Biochemist: Which surface of the target, a phosphoesterase, does this 89-residue minibinder cover?

The target sequence is: MKIGIISDTHDHMDNIRKALAVFKKHNVKKIIHAGDFVSPFTWRVFKEFEGEIYGVFGNNDGDRVLLKKMYGERIQPQIREFEIESKKFALMHEPQMLEALTLSGKFDIIVYGHMHEIDIRKLNNTLIINPGEACGWLYGKATAVILDLESLKPEVVSL

The starting binder is: QLTADQEVKLAAAIVKQYFEAMSDEPEGSEDYAYYAYYMREYLARTLRRPLFAQNPDVRARLYEQARADAIASGNPQALRDVLEVFRRN

Predicted structure:
């Protein structure tokens, strides 16, 4: 099973569409969004995704009431824990708890955002992923990640 | 934590993207109105964040960038909207 991982979309509707097209091409049915959507208007694009969305609020997600209305249970406060295919995930936007959660040994995969930089590391049997910025506005490179849950091999895709 | 410079860059980029989205729609269309509304709401909420509300120099940098981008867009309504949001917030 392959999953999609995306973060820091910041209302870049065209890059959201590009990411969803790449995910569809890889038969992705579950995506993880590490926060900073930003506006509820992004739902016009994300609602077209035929699958599950595991999201958290980021620091720039200001209209949380309307975001929650549009996205429902798909967006939750950080830190969010869940399982996909018997893999344990921790999902956050801001990485303040990243080191502590990695050292806990509780999680197979930790996903975070906020920094807008790609970070893919394995520490103490935990795979750490920041998929970079989908918007591409801070560093000029718009990215997302496709993760194969069987191999735990991530693929960075350009948007 | 992102720096103040990075936060200004992101906020300005989002606002600029809305100027471009507005320009791609007929003035008076429903989509034009939605893009203009979300641009104003986003900018107003951003100005109320502590980083911008408590740091006049950071706020001024966002103002100058947003104003310059609105002028460059060639859309007089975008400029009026930016000026109005800063005046009211």
């Amino acid at each position: 099973m392959k999953i999609g991982i995306i973060s820091d979309t910041h209302d870049h509707m065209d890059n959201i569409r590009k990411a969803l097209a790449v995910f569809k091409k890889h038969n992705v049915k579950k995506i993880i969004h590490a926060g900073d959507f930003v506006s509820p208007f992004t739902w016009r694009v994300f609602k077209e995704f035929e699958g599950e969305i595991y999201g958290v609020f980021g620091n720039n997600d200001g209209d949380r009431v309307l975001l929650k209305k549009m996205y429902g249970e798909r967006i939750q406060p950080q830190i969010r824990e869940f399982e996909i295919e018997s893999k344990k995930f921790a999902l956050m936007h801001e990485p303040q708890m990243l080191e502590a959660l990695t050292l806990s040994g509780k999680f197979d995969i930790i996903v975070y955002g906020h920094m807008h930089e790609i970070d893919i590391r394995k520490l103490n049997n935990t795979l750490i992923i920041n998929p970079g910025e989908a918007c591409g506005w801070l560093y000029g490179k718009a990215t997302a990640v496709i993760l194969d849950l069987e191999s735990l091999k991530p693929e960075v895709v350009s948007l | 934590q992102l720096t103040a410079d990075q936060e200004v860059k992101l906020a300005a980029a989002i606002v600029k993207q809305y100027f471009e989205a507005m320009s791609d729609e007929p003035e008076g269309s429903e989509d034009y109105a939605y893009y203009a509304y979300y641009m104003r709401e986003y900018l107003a909420r951003t100005l109320r964040r502590p980083l911008f509300a408590q740091n006049p120099d950071v706020r001024a940098r966002l103002y100058e960038q947003a104003r310059a981008d609105a002028i460059a867009s060639g859309n007089p309504q975008a400029l009026r909207d930016v000026l109005e949001v800063f005046r009211r917030n």

Structural biologist: Mostly loops. The binder's first helix lies across target H10, D11, H116 and the stretch from W137 to Y139. Its second helix meets target P40, F41 and R44, which are helical, and the loop carrying D63. All structures and outcomes here are computed predictions, with nothing measured.

Biochemist: The starting binder is our incumbent until something outranks it. What's the verdict on Y38M?

Structural biologist: Unfavourable, with weaker predicted binding. In the second helix, Y38 rests against target P40 and F41. Methionine keeps F41 but trades P40 for S39. A flat ring may suit this patch better than a flexible chain does.

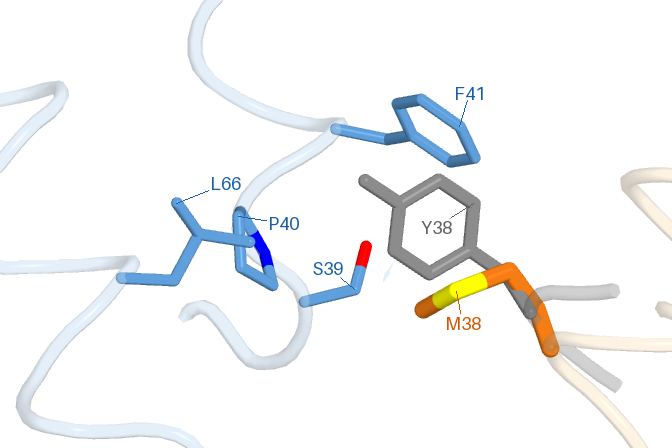
Y38M near target S39, P40, F41 and L66, with the old side chain gray, the new one orange and target residues blue. In every panel, a dashed line is a polar contact in that particular model; the description keeps to bonds found in a majority of the models.

Biochemist: Could Q6Y/Y38V boost affinity for the target?

Structural biologist: No, it is predicted to reduce binding sharply. In the incumbent, first-helix Q6 touches target L138 and hydrogen-bonds to Y139, while binder Y38 covers target P40 and F41. This design cannot be placed reliably on the target, so I can't describe its contacts or divide the blame.

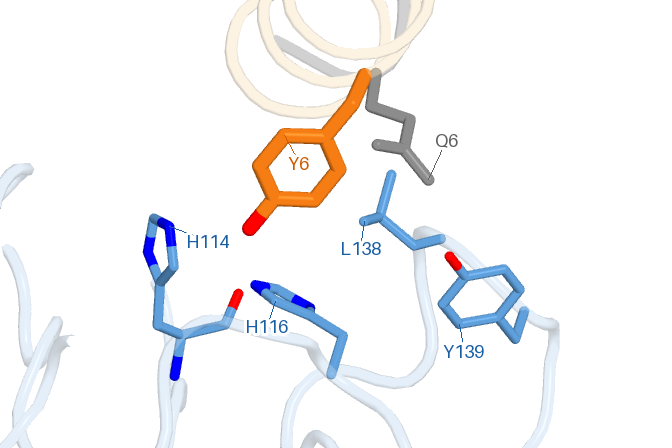
Q6Y, laid onto the earlier design's pose, near target H114, H116, L138 and Y139.

Biochemist: What's the likely effect of Y18N?

Structural biologist: No real change is predicted, so the incumbent stays. Y18, in the first helix, hydrogen-bonds to target D11 and S39. The shorter asparagine only grazes D11 and F41, while binder Y38 picks up contact with target S39. Those hydrogen bonds seem dispensable in this setting.

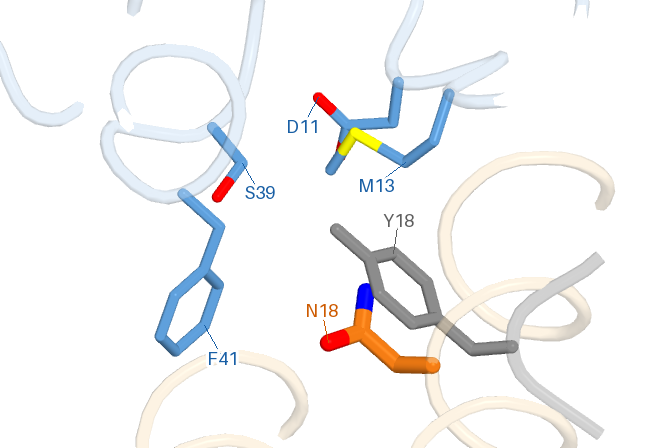
Y18N with target D11, M13, S39 and F41.

Biochemist: What's the verdict on Q17N/A21L?

Structural biologist: Favourable: predicted binding improves greatly, and this design becomes the incumbent. Both edits are in the first helix. N17, like the longer glutamine, hydrogen-bonds to the backbone of target D11 and leans on W137. L21 brushes target D11 and M13, where alanine has no lasting contact.

Elsewhere, binder D31 gains target F41, and binder Y38 gains target S39 and a hydrogen bond to D63. Binder L10, Y18 and Y42 lose their links to target L138, S39 and V38, respectively. The interface may be settling differently, but neither edit can take the credit alone.

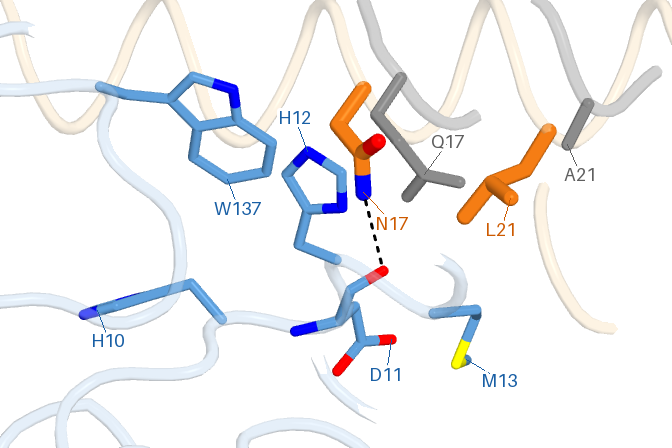
Q17N/A21L with target H10, D11, H12, M13 and W137.

Biochemist: Could Q1M/Y34D strengthen binding?

Structural biologist: No, modelled binding weakens. Either residue at the binder's tip only skims target M115. In the second helix, Y34 lies against target F41 and hydrogen-bonds to its backbone. Aspartate still touches F41 but exchanges that bond for a salt bridge with target R44. F41 also loses binder D31 and gains binder Y38. A charge pair may be a poor substitute for an aromatic ring here, though the edits aren't separated.

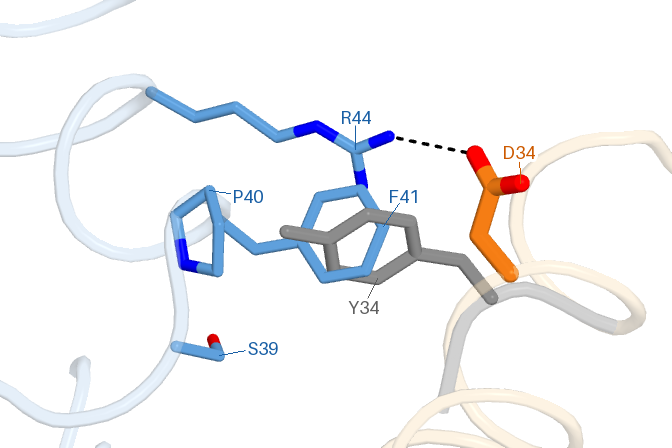
Y34D with target S39, P40, F41 and R44.

Biochemist: What should we expect from L10M?

Structural biologist: A large predicted loss. L10, in the first helix, sits against target H116, and methionine reaches H10, W137 and L138 as well. Binder Y38 gains target F41, but binder L2, D31 and R45 let go of target M115, F41 and G62, respectively. Perhaps the longer chain wins local contact at the expense of the overall fit.

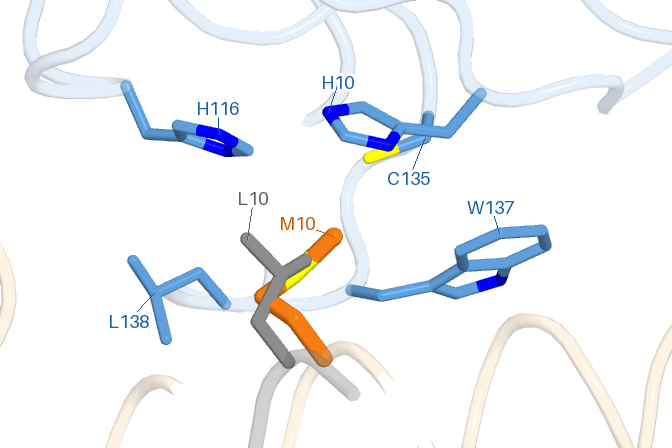
L10M with target H10, H116, C135, W137 and L138.

Biochemist: And the verdict on A13V?

Structural biologist: Unfavourable, with much weaker predicted binding. Both side chains meet target W137 from the first helix, while target F41 again swaps binder D31 for Y38. I infer that there is little room against the tryptophan, and branched valine also suits a helix less well than alanine.

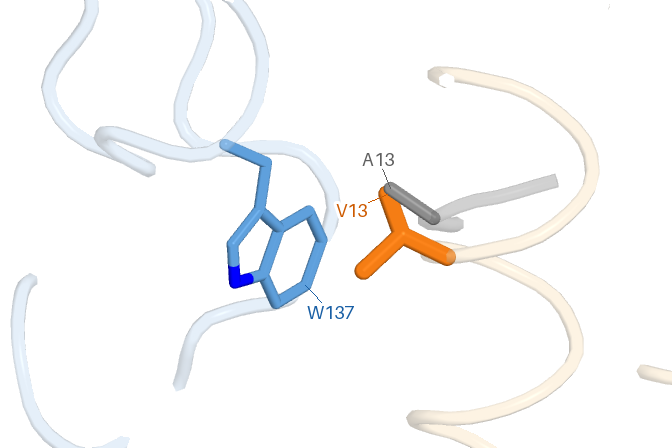
A13V beside target W137.

Biochemist: Could Q6L raise affinity?

Structural biologist: No, computed binding falls steeply. Leucine keeps the contact with target L138 and replaces glutamine's hydrogen bond to Y139 with nonpolar contact. Its forked end may sit awkwardly against that loop, but the contacts alone don't explain so large a loss.

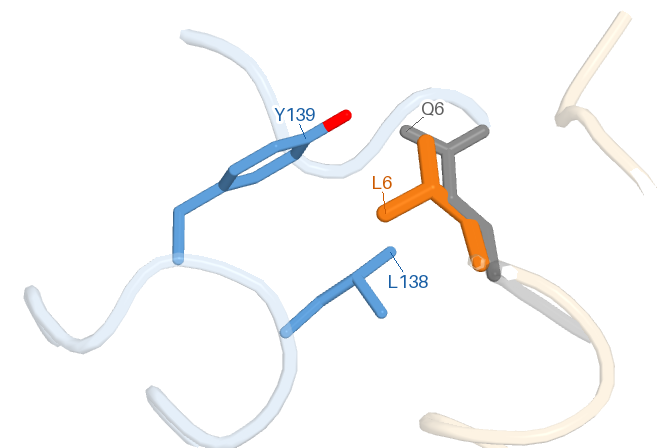
Q6L with target L138 and Y139.

Biochemist: What's the likely effect of N17I?

Structural biologist: A large loss in predicted binding. Isoleucine still meets target W137, but its side chain cannot hydrogen-bond to the backbone of D11. Binder L10 spreads onto target H10, W137 and L138, yet binder L2 loses target M115, binder I14 loses target W137, and binder K9 loses its hydrogen bond to target L138. An amide at position 17, whether asparagine or glutamine, probably helps align the helix.

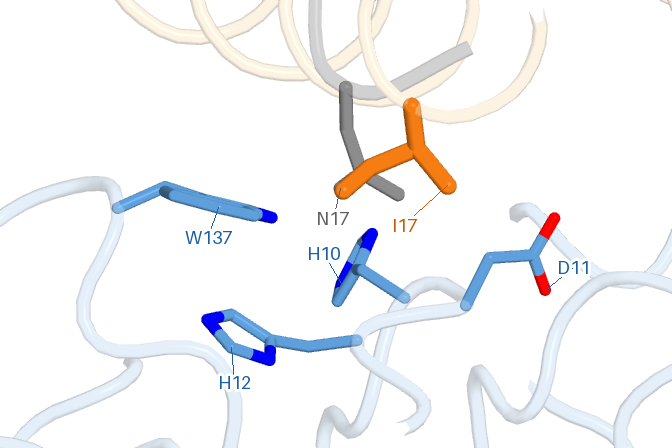
N17I with target H10, D11, H12 and W137.

Biochemist: What's the verdict on K9V?

Structural biologist: Unfavourable: modelled binding is weaker. From the first helix, K9 lies along target L138 and hydrogen-bonds to its backbone. Valine keeps only the nonpolar contact. Lysine seems useful for both its hydrocarbon stem and its polar tip.

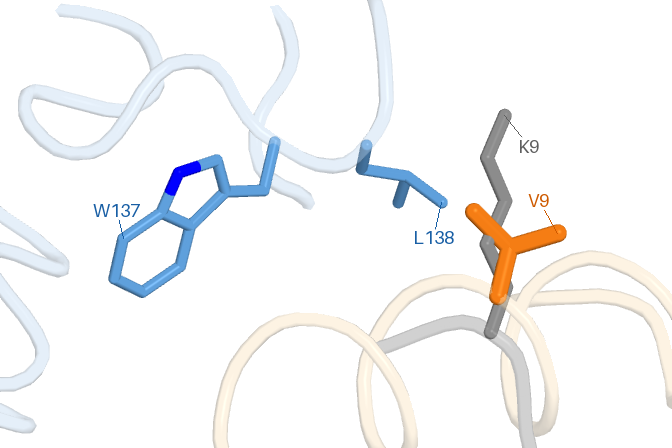
K9V with target W137 and L138.

Biochemist: Could R49V tighten binding?

Structural biologist: No, binding is expected to stay level, and the edit isn't kept. R49, in a binder loop, makes only glancing contact with target N60 in the incumbent, and valine has no consistent partner. There appears to be little to lose there.

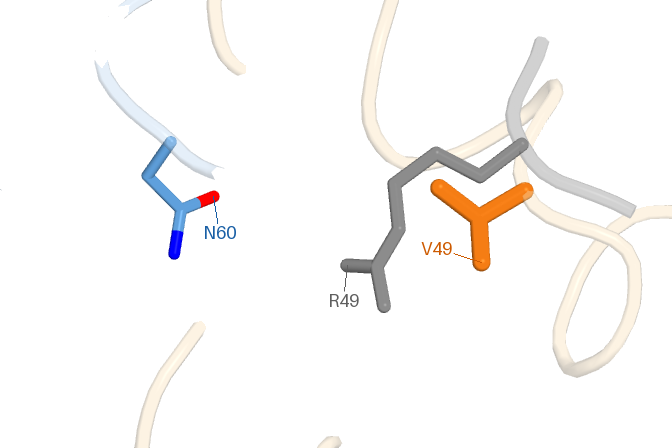
R49V beside target N60.

Biochemist: What is D24R likely to do?

Structural biologist: It brings a predicted gain, making this design the incumbent. D24, in the first helix, has no stable contact with the target, whereas arginine forms a salt bridge with target D14. The benefit could come from that pairing, from removing a negative charge near another, or both.

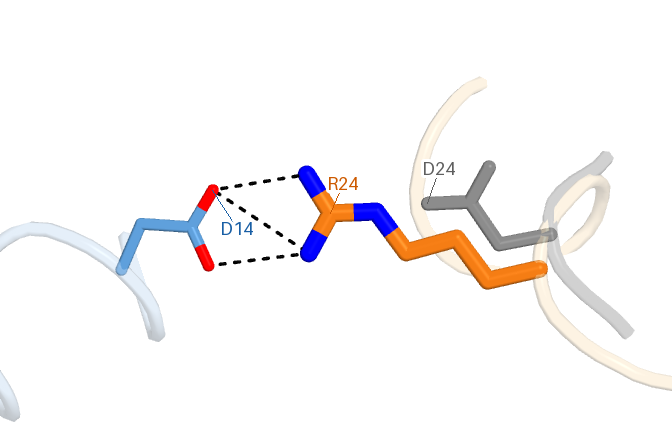
D24R beside target D14.

Biochemist: What's the verdict on Y18N/D31E?

Structural biologist: Strongly unfavourable in the prediction. N18 gives up tyrosine's hydrogen bond to target D11 and hardly reaches that residue. In the second helix, E31 retains aspartate's contact with target F41 and salt bridge with R44, and binder Y34 gains target P40. Y18N is neutral in the starting binder, which casts suspicion on D31E, but the tyrosine may matter more in this incumbent.

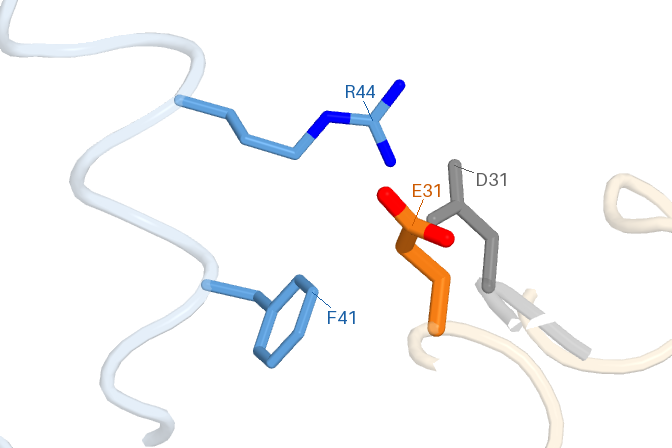
D31E with target F41 and R44.

Biochemist: Could I14Q boost affinity?

Structural biologist: Yes, it is predicted to boost binding, and this design takes over as incumbent. I14, in the first helix, touches target H10 and W137. Glutamine preserves both contacts, adds V38, and hydrogen-bonds to D11 and to the side chain and backbone of H10. Binder Y42 also gains target N60. The amide plausibly satisfies polar groups that isoleucine can only cover.

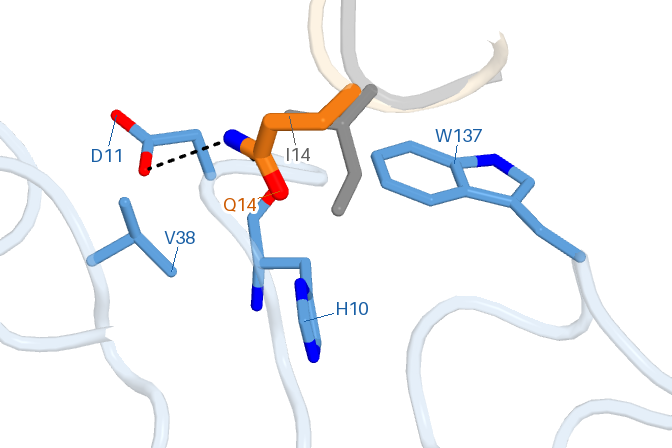
I14Q with target H10, D11, V38 and W137.

Biochemist: What's the likely effect of R24K/Y34F?

Structural biologist: No real change in computed binding, so neither edit is carried forward. Lysine stays positive but only grazes target D14, without the salt bridge. Phenylalanine keeps a ring on target F41 and adds P40. Both edits may be tolerated, or their effects may cancel.

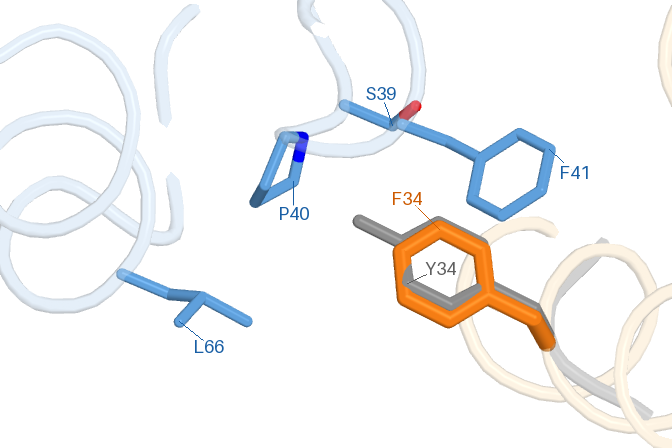
Y34F with target S39, P40, F41 and L66.

Biochemist: And the verdict on Y42K?

Structural biologist: Neutral. Predicted binding is about the same, and the incumbent stands. In the second helix, Y42 rests on target N60; lysine keeps that contact, hydrogen-bonds to N60 and reaches V38. Binder Y18 regains its bond to target S39 and joins binder L21 in touching target F41, but binder Y38 loses its hold on target D63. The gains and losses may balance.

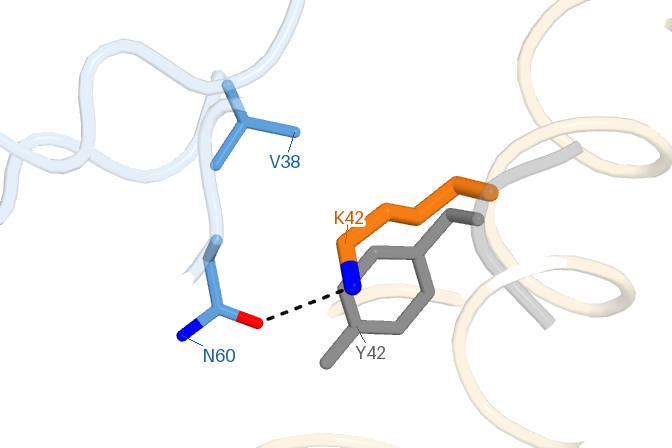
Y42K with target V38 and N60.

Biochemist: Could Q6V improve binding?

Structural biologist: No, it is expected to stay level, so Q6 remains. Valine touches target L138 without bonding to Y139, and binder L2 shifts from target L138 to H114. That hydrogen bond thus looks dispensable here. Leucine's poor showing may be a matter of shape, although it comes against a different incumbent.

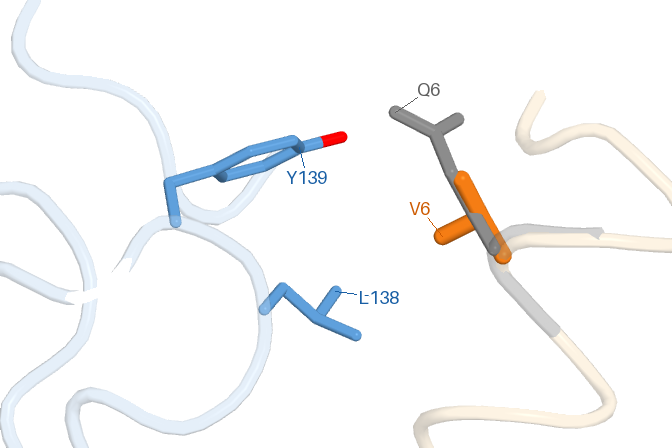
Q6V with target L138 and Y139.

Biochemist: Which design ranks highest overall?

Structural biologist: The one carrying I14Q/Q17N/A21L/D24R. Its interface is confidently modelled, and its predicted binding is far better than the starting binder's.

Its sequence is: QLTADQEVKLAAAQVKNYFELMSREPEGSEDYAYYAYYMREYLARTLRRPLFAQNPDVRARLYEQARADAIASGNPQALRDVLEVFRRN

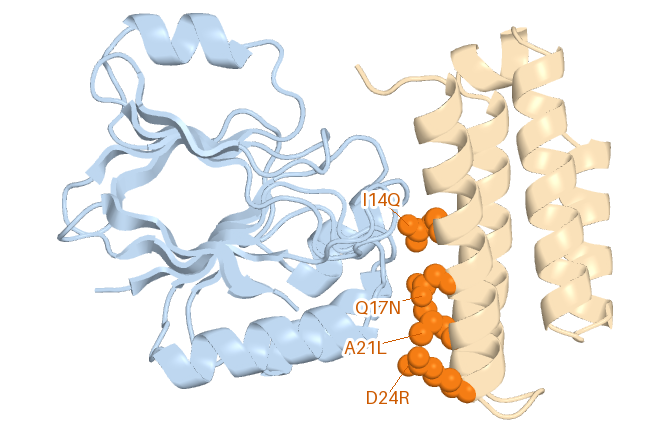
The whole final complex, with the target pale blue, the binder pale orange and the side chains that differ from the start as orange spheres.

Biochemist: So what does this target want from a binder?

Structural biologist: The predictions favour a first helix that offers polar groups to the target's H10 and D11, through amides at binder positions 14 and 17, with Y18 alongside. Toward target H116, W137 and L138, they favour leucine at 10, a small alanine at 13 and lysine at 9. Binder L21, introduced together with N17, meets target M13, and a positive residue at 24 suits target D14.

On the second helix, they favour aromatic rings at 34 and 38 around target S39 to F41. The best design also keeps binder Y35 against target F41, and binder D31 paired with target R44. Binder positions 42 and 49 look more forgiving, and position 6 accepts glutamine or valine.

They disfavour leucine at 6, valine at 9 or 13, methionine at 10 or 38 and isoleucine at 17, as well as the pairs Q6Y/Y38V, Q1M/Y34D and Y18N/D31E. On this surface, matching shape and polarity appears to count for more than simply adding nonpolar contact.